# Fitting a nanobody to GlcG

How can a binder cover greasy side chains without stranding the charged groups beside them? That is the problem posed by a site on Glc operon protein GlcG from Actinomycetes, where helices and loops mix hydrophobic, acidic and basic residues. All structures and outcomes here are computed: a prediction model's interface score decides each verdict, with no assay behind it.

Target sequence: MHGLGLDGARLIIDAALDAARAAGIRVSCCVVDAAGDEIAGIRMDGAPWFTCGVARSKARTAARMGVDSAVVAGIKADHPELVTLIDGQLPFDVTTLPGGVVIRDGQAVAGAVGVSGAHPDQDVAVARAGVDAWLGR

Starting nanobody: QVQLVESGGGLVQPGGSLRLSCAASGFIFSEYLMNWYRQVPGQGLEWVTSISRGGKTEYADSVKGRFTVSRDNPKSTVSLQMNSLKPEDTGVYYCMALNLGRNGWEHWGQGTQVTVSS

Here is the predicted structure of the unmutated complex.
């Protein structure tokens, strides 16, 4: 019965920010619902201007593809025509950049988190910290 | 195979200058936003500057007026001219290439050490 809403997005963002500060990095973080519509987003002071849009693209891709954005790179390698067709049907550009992490409530996609601003592994780790905080609520 | 190779780092006295270079291969360089980051001892990874595909530049406040980023698309290189260097500029400088399009990709170099010390 618990969908992802504003309170959940704020919890996710706070946990992601704590993880980014602990790692000494500056990022943007975006939380979207299952449709890929933005619920909330932030840019840390010192994070580059382009990170807001990149974080959003990662989140939207993960939510609409139903897999972490890093996984989309492998799907594209195996099935490039399918990814092209899917991308053409979406109102945003699909990305293969790591840092978009799906939020699941059981089997269902509840939404996604996107993080941009550091090395790909760090972006994923920060996004994962946010998702884990929501799952542990 | 994508490669980004930084060079030009070294030891320099405060007030000195260095010019970093990043040679790129294995991708269409002109399609990428190019970035410089630095890992400062004890402070984590810090964004330094970006240069867009069209040459538009942005700088962190801490380096504005002292550093100049440039790119040479035919040679697939991005450069960072660092003037009036301070001990606070000490760190490992990384080149990072980012494609913001639908086939987005992020590539990092191995870094080059810059040490500003008496």
């Amino acid at each position: 019965m618990h969908g992802l809403g504003l309170d959940g997005a704020r919890l996710i963002i706070d946990a992601a920010l704590d993880a980014a500060r602990a790692a000494g990095i500056r990022v943007s973080c975006c939380v979207v619902d299952a449709a890929g519509d933005e619920i909330a987003g932030i840019r840390m002071d010192g994070a580059p201007w382009f990170t807001c849009g990149v974080a959003r693209s990662k989140a939207r891709t993960a939510a609409r593809m139903g897999v972490d954005s890093a996984v989309v790179a492998g799907i594209k390698a195996d099935h490039p025509e399918l990814v092209t067709l899917i991308d053409g049907q979406l109102p945003f550009d699909v990305t293969t950049l790591p840092g978009g992490v799906v939020i699941r409530d059981g089997q269902a996609v509840a939404g996604a988190v996107g993080v941009s601003g550091a090395h790909p592994d760090q972006d994923v780790a920060v996004a994962r910290a946010g998702v884990d905080a929501w799952l542990g609520r | 195979q994508v490669q980004l190779v930084e060079s030009g780092g070294g030891l320099v006295q405060p007030g000195g200058s260095l010019r970093l270079s990043c040679a790129a291969s294995g991708f269409i360089f002109s399609e990428y936003l190019m970035n410089w980051y630095r890992q400062v001892p004890g402070q984590g990874l810090e964004w330094v500057t970006s240069i867009s595909r069209g040459g538009k530049t942005e700088y962190a406040d801490s380096v504005k007026g002292r550093f100049t980023v440039s790119r040479d698309n035919p040679k697939s290189t991005v450069s960072l001219q660092m003037n009036s260097l301070k001990p606070e500029d000490t760190g490992v400088y990384y080149c990072m290439a980012l494609n913001l399009g639908r086939n987005g990709w992020e590539h990092w170099g191995q870094g080059t050490q810059v040490t500003v010390s008496s």

Numbering runs sequentially along each chain, not by an antibody scheme. Each variant is built on and compared with the best design so far, the incumbent. Edits are always to the binder, whose three variable loops are CDR1, CDR2 and CDR3.

## 1. N99→D/R102→G

The starting nanobody cannot be placed reliably on GlcG, so its contacts are unknown. What happens when N99→D/R102→G adds an acid to CDR3 and removes a base?

Result: The variant ranks worse. Its placement is also uncertain, so no contact explains why.

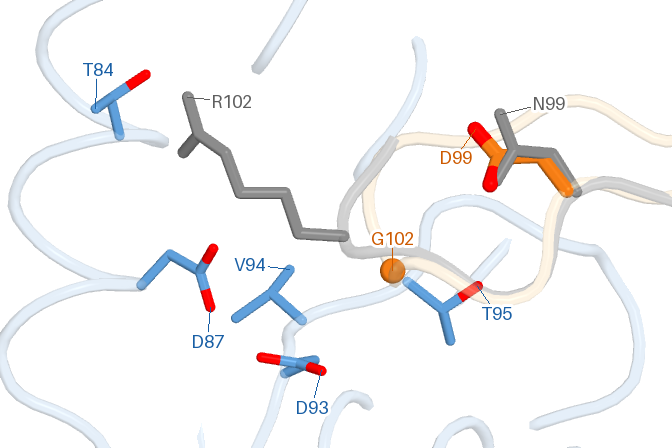
N99→D/R102→G near target D87, D93 and T95, with old side chains gray, new ones orange and target residues blue. Throughout, dashed lines are the polar contacts of just the one model drawn; the text counts only contacts that most of the models share.

## 2. E106→L

Does it help to trade a CDR3 acid for a hydrophobic side chain, with E106→L?

Result: The predicted effect is negative. Leucine generally needs a nonpolar partner, and no dependable pose shows whether it finds one.

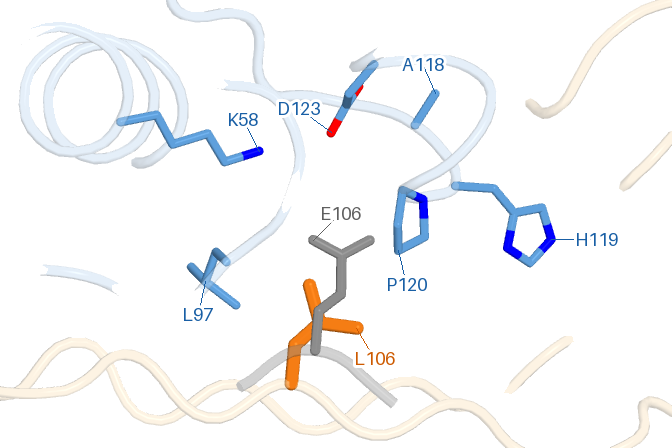
E106→L with target L97, H119, P120 and D123.

## 3. L33→Y/R102→K

What if L33→Y/R102→K puts an aromatic ring in CDR1 and exchanges one CDR3 base for another?

Result: The pair is predicted to bind worse. The pose stays unresolved, and neither edit can be blamed individually.

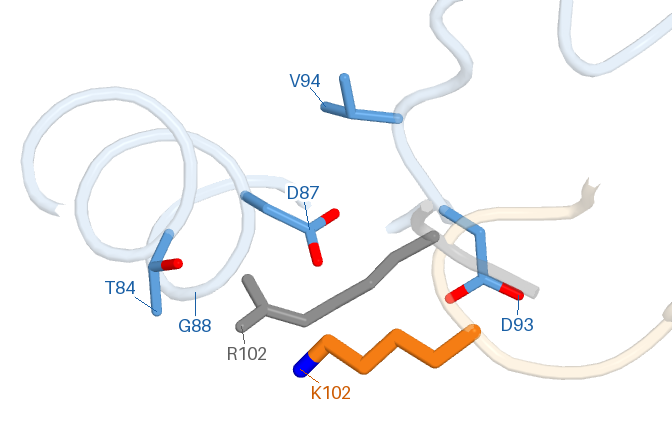
R102→K near target T84, D87 and D93.

## 4. N35→R

How does CDR1 respond when N35→R replaces a compact amide with a long, positively charged side chain?

Result: This variant is inferior by the score. Arginine may be too bulky here, though there is no trustworthy geometry to check.

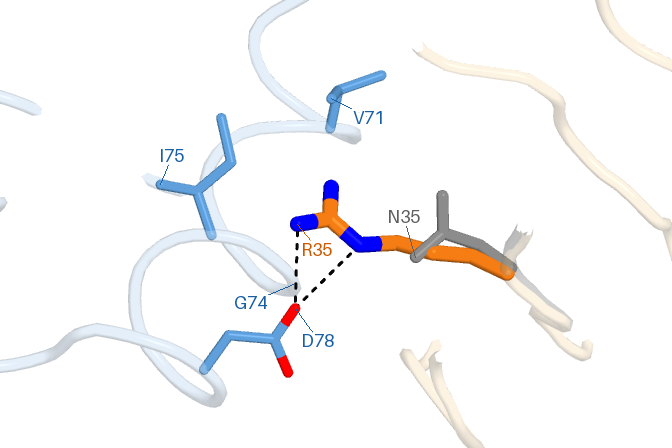
N35→R near target V71, I75 and D78, with the old binder laid onto the new pose.

## 5. S50→R

Does arginine suit CDR2, where S50→R replaces a small hydroxyl-bearing residue?

Result: The edit is predicted to destabilize the complex. With no settled placement, the cause remains open.

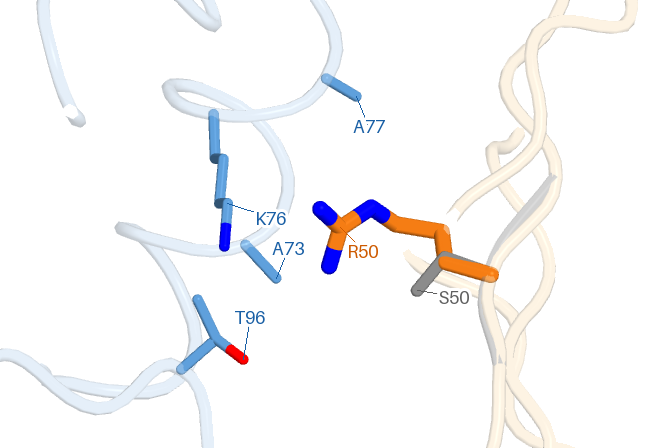
S50→R near target K76, A77 and T96, with the old binder superimposed on the new pose.

## 6. S50→G/E106→I

What about S50→G/E106→I, which removes that CDR2 side chain and gives CDR3 a branched hydrocarbon?

Result: It ranks worse, again without a reliable pose. Both variants with a hydrophobic residue at 106 have lost, although the glycine could contribute here.

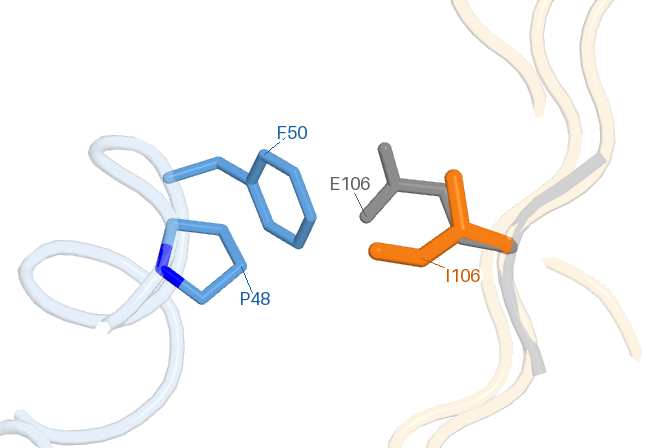
E106→I near target P48 and F50, with the old binder overlaid on the new pose.

## 7. N103→D

N103→D adds a negative charge to CDR3 with little change of shape. Does charge alone matter?

Result: The ranking is essentially unchanged, and the edit is not kept. Binder D103 forms a salt bridge with target K76, but the cost of taking water from both charges may offset their attraction.

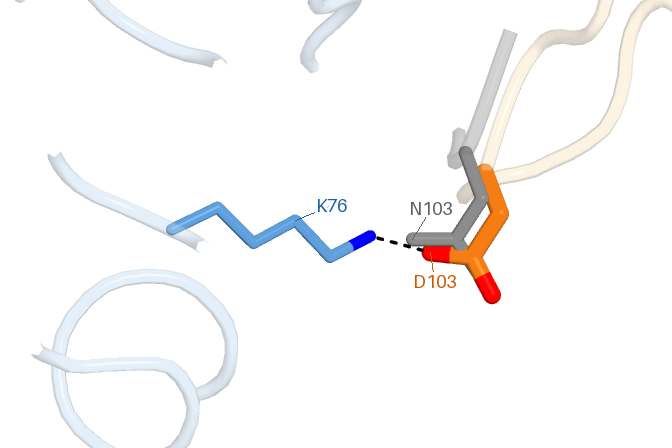
N103→D with target K76.

## 8. L98→Y

What follows when L98→Y swaps a CDR3 leucine for a larger ring with a polar tip?

Result: Predicted binding is worse. Crowding is conceivable, but the modelled complex is too uncertain to show it.

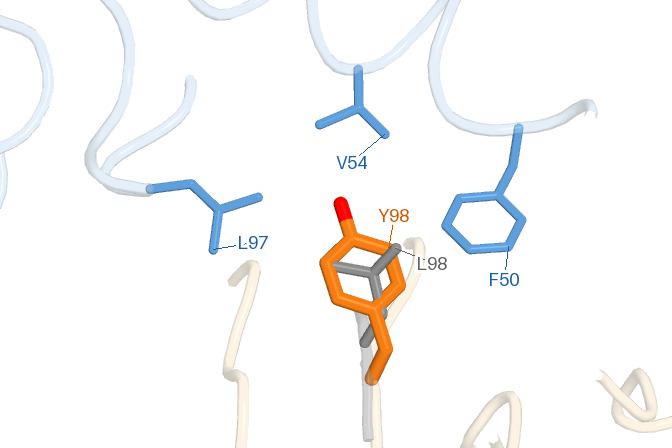
L98→Y with target F50, V54 and L97.

## 9. L98→G

And if L98→G removes the same side chain altogether?

Result: The predicted effect is again negative, with no clear pose. Since larger and smaller replacements both lose, leucine's size and shape may suit this position.

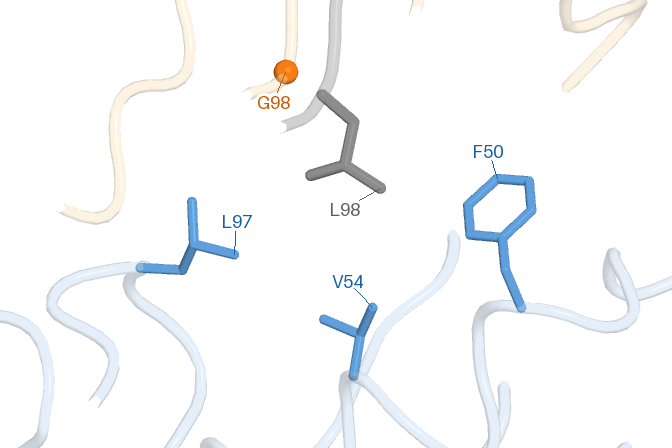
L98→G with target F50, V54 and L97.

## 10. L98→K/L100→T

How does CDR3 fare when L98→K/L100→T makes one leucine charged and another polar?

Result: The variant ranks worse, so the starting design remains the incumbent. Contacts are still undefined, but the loss fits a preference for leucine at 98.

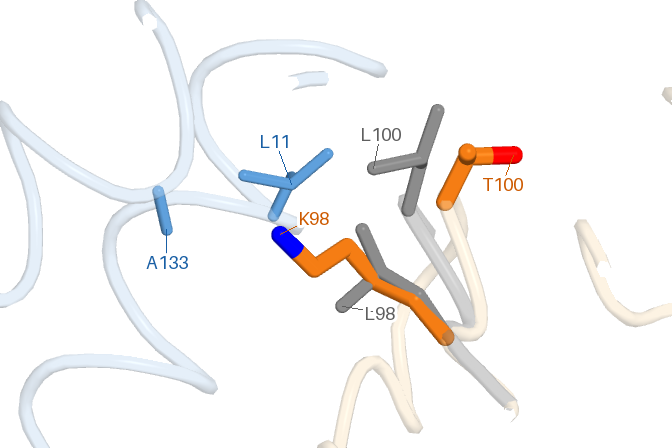
L98→K/L100→T near target L11 and A133, with the old binder laid onto the new pose.

## 11. G54→D

What does G54→D do by placing an acid at a flexible CDR2 glycine?

Result: The variant is predicted to bind better and becomes the incumbent. The binder now has a credible pose, yet its D54 makes no consistent contact with GlcG. The benefit may be indirect, perhaps through the shape of the loop.

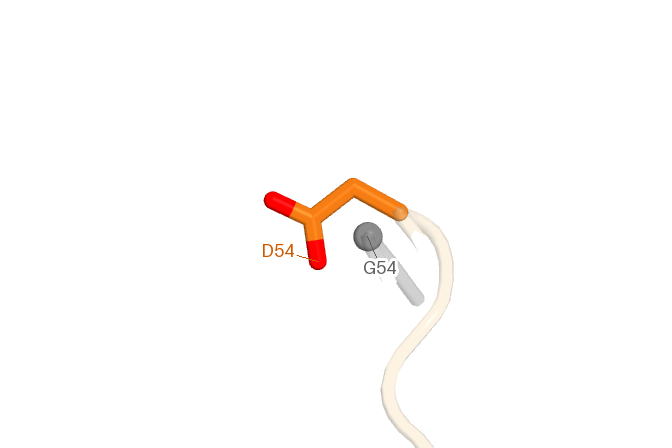
G54→D, with no target residue close enough to be drawn.

## 12. E58→N

In the new incumbent, CDR2 residue E58 rests against target W49. What if E58→N shortens it and removes its charge?

Result: The predicted effect is neutral, and E58 stays. N58 still lies against W49, while binder R102 gains contact with target D87 and D93. The packing at 58 apparently does not require a charge.

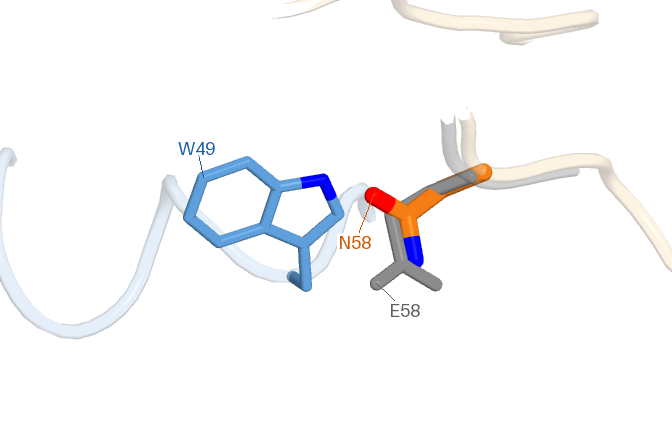
E58→N with target W49.

## 13. W105→A

CDR3 residue W105 only grazes target L97. What happens when W105→A cuts it down to a methyl group?

Result: The variant ranks far better and takes over as incumbent. A105 also just brushes L97, so this contact does not explain the gain. The bulky ring may have hindered CDR3 from adopting a suitable shape.

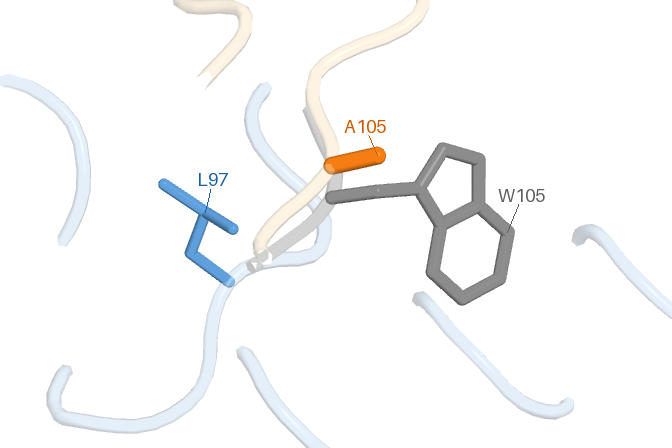
W105→A with target L97.

## 14. M96→L/G104→A

In CDR3, M96 has no lasting target contact, while G104 makes a backbone hydrogen bond to target T96. How does M96→L/G104→A fare?

Result: The pair is predicted to stabilize the complex, and both edits carry forward. Binder L96 still lacks a steady partner, while A104 keeps the hydrogen bond and adds packing against target L97. Elsewhere, binder L45 meets target I25 and binder R102 gains a backbone hydrogen bond to target K76, but binder W108 loses contact with target P120. The new methyl plausibly helps, though neither edit is tested alone.

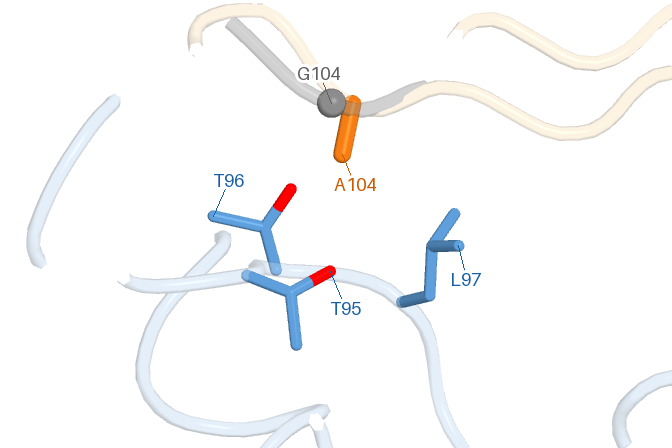
G104→A with target T95, T96 and L97.

## 15. L33→R/R102→N

Binder L33 nestles against target W49 and F50, and binder R102 has its backbone hydrogen bond to target K76. What if L33→R/R102→N moves a positive charge from CDR3 to CDR1?

Result: The variant is far inferior by the score, and its placement becomes unreliable. Disrupted packing against the aromatic pair is a likely cause, but the edit at 102 may share the blame.

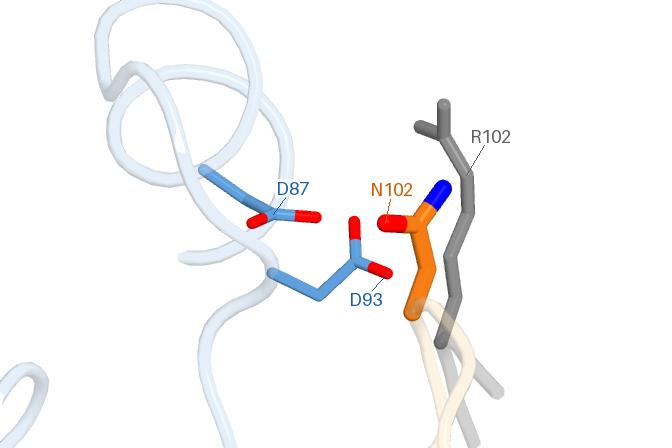
R102→N with target D87 and D93.

## 16. L33→E

Does a negative charge behave differently, when L33→E alone alters the leucine touching target W49 and F50?

Result: It is predicted to bind worse than the incumbent. E33 holds no steady contact with the target, suggesting that these rings favor a nonpolar partner. The earlier loss with tyrosine, though part of a pair, hints that shape matters too.

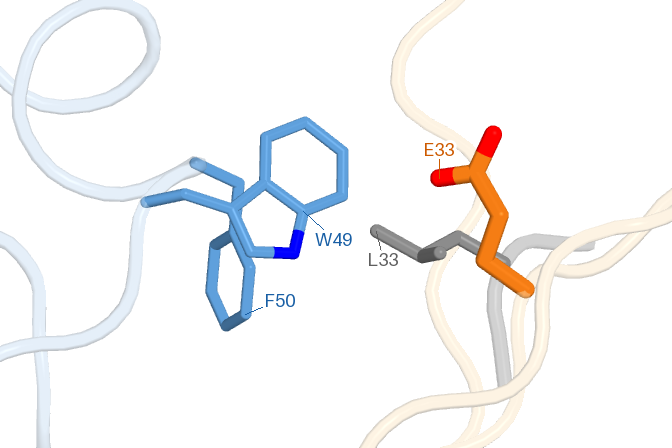
L33→E with target W49 and F50.

## 17. L100→V

CDR3 residue L100 sits against target V54. What changes when L100→V makes it one carbon smaller?

Result: The two designs rank about level, and the incumbent stays. V100 only skims V54, while binder R102 gains a salt bridge with target D93. These changes may cancel.

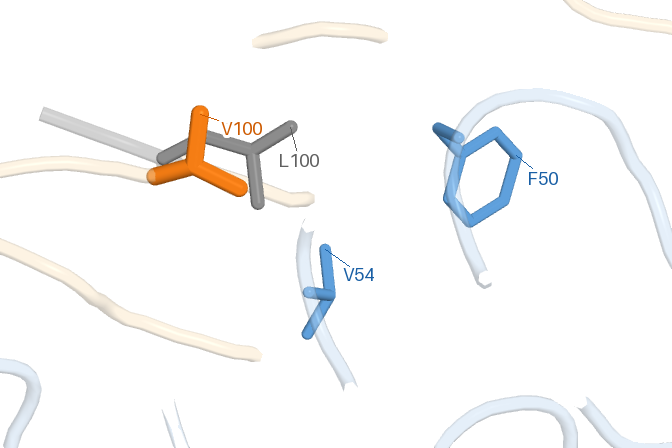
L100→V with target F50 and V54.

## What GlcG wants from a binder

The best design overall carries G54→D/M96→L/G104→A/W105→A. It ranks far better than the start and has a confidently predicted interface.

Final sequence: QVQLVESGGGLVQPGGSLRLSCAASGFIFSEYLMNWYRQVPGQGLEWVTSISRDGKTEYADSVKGRFTVSRDNPKSTVSLQMNSLKPEDTGVYYCLALNLGRNAAEHWGQGTQVTVSS

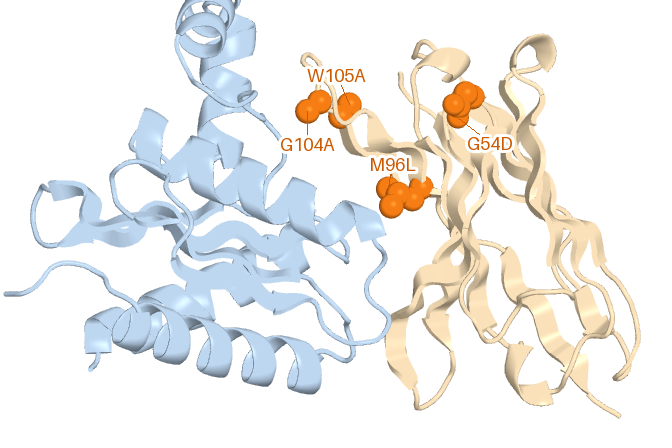
The final complex, with the target pale blue, the binder pale orange and side chains that differ from the start as orange spheres.

The predictions favor hydrophobic cover for target W49, F50 and V54. Binder L33 meets both rings, L98 meets F50, and L100 meets V54. Leucine is the best residue tried at 33 and 98, while 100 tolerates valine. Binder N35 and E58 add packing on F50 and W49 respectively, and asparagine serves about equally at 58.

In CDR3, the predictions favor small residues at 104 and 105, with A104 offering a backbone hydrogen bond to target T96 and packing against target L97. Binder R102 and N103 hydrogen-bond to target K76, the former through backbone. Binder E106 lies against target P120 near the like charge of target D123, yet variants making it hydrophobic rank worse in the starting design. In CDR2, aspartate is preferred to glycine at 54 despite lacking a steady contact.

The unedited framework also carries much of the modelled interface. Binder Y37 hydrogen-bonds to the backbone of target G117, and binder Q43 and L45 make backbone hydrogen bonds with target R26 and G24 respectively. Its large nonpolar side chains supply packing: L45 against target I25 and A118, W47 against target P48, and W108 against target A118 and H119.

The predictions argue against charge at binder position 33, replacing leucine at 98 and tryptophan at 105. They also disfavor arginine at 35 or 50, at least in the starting design.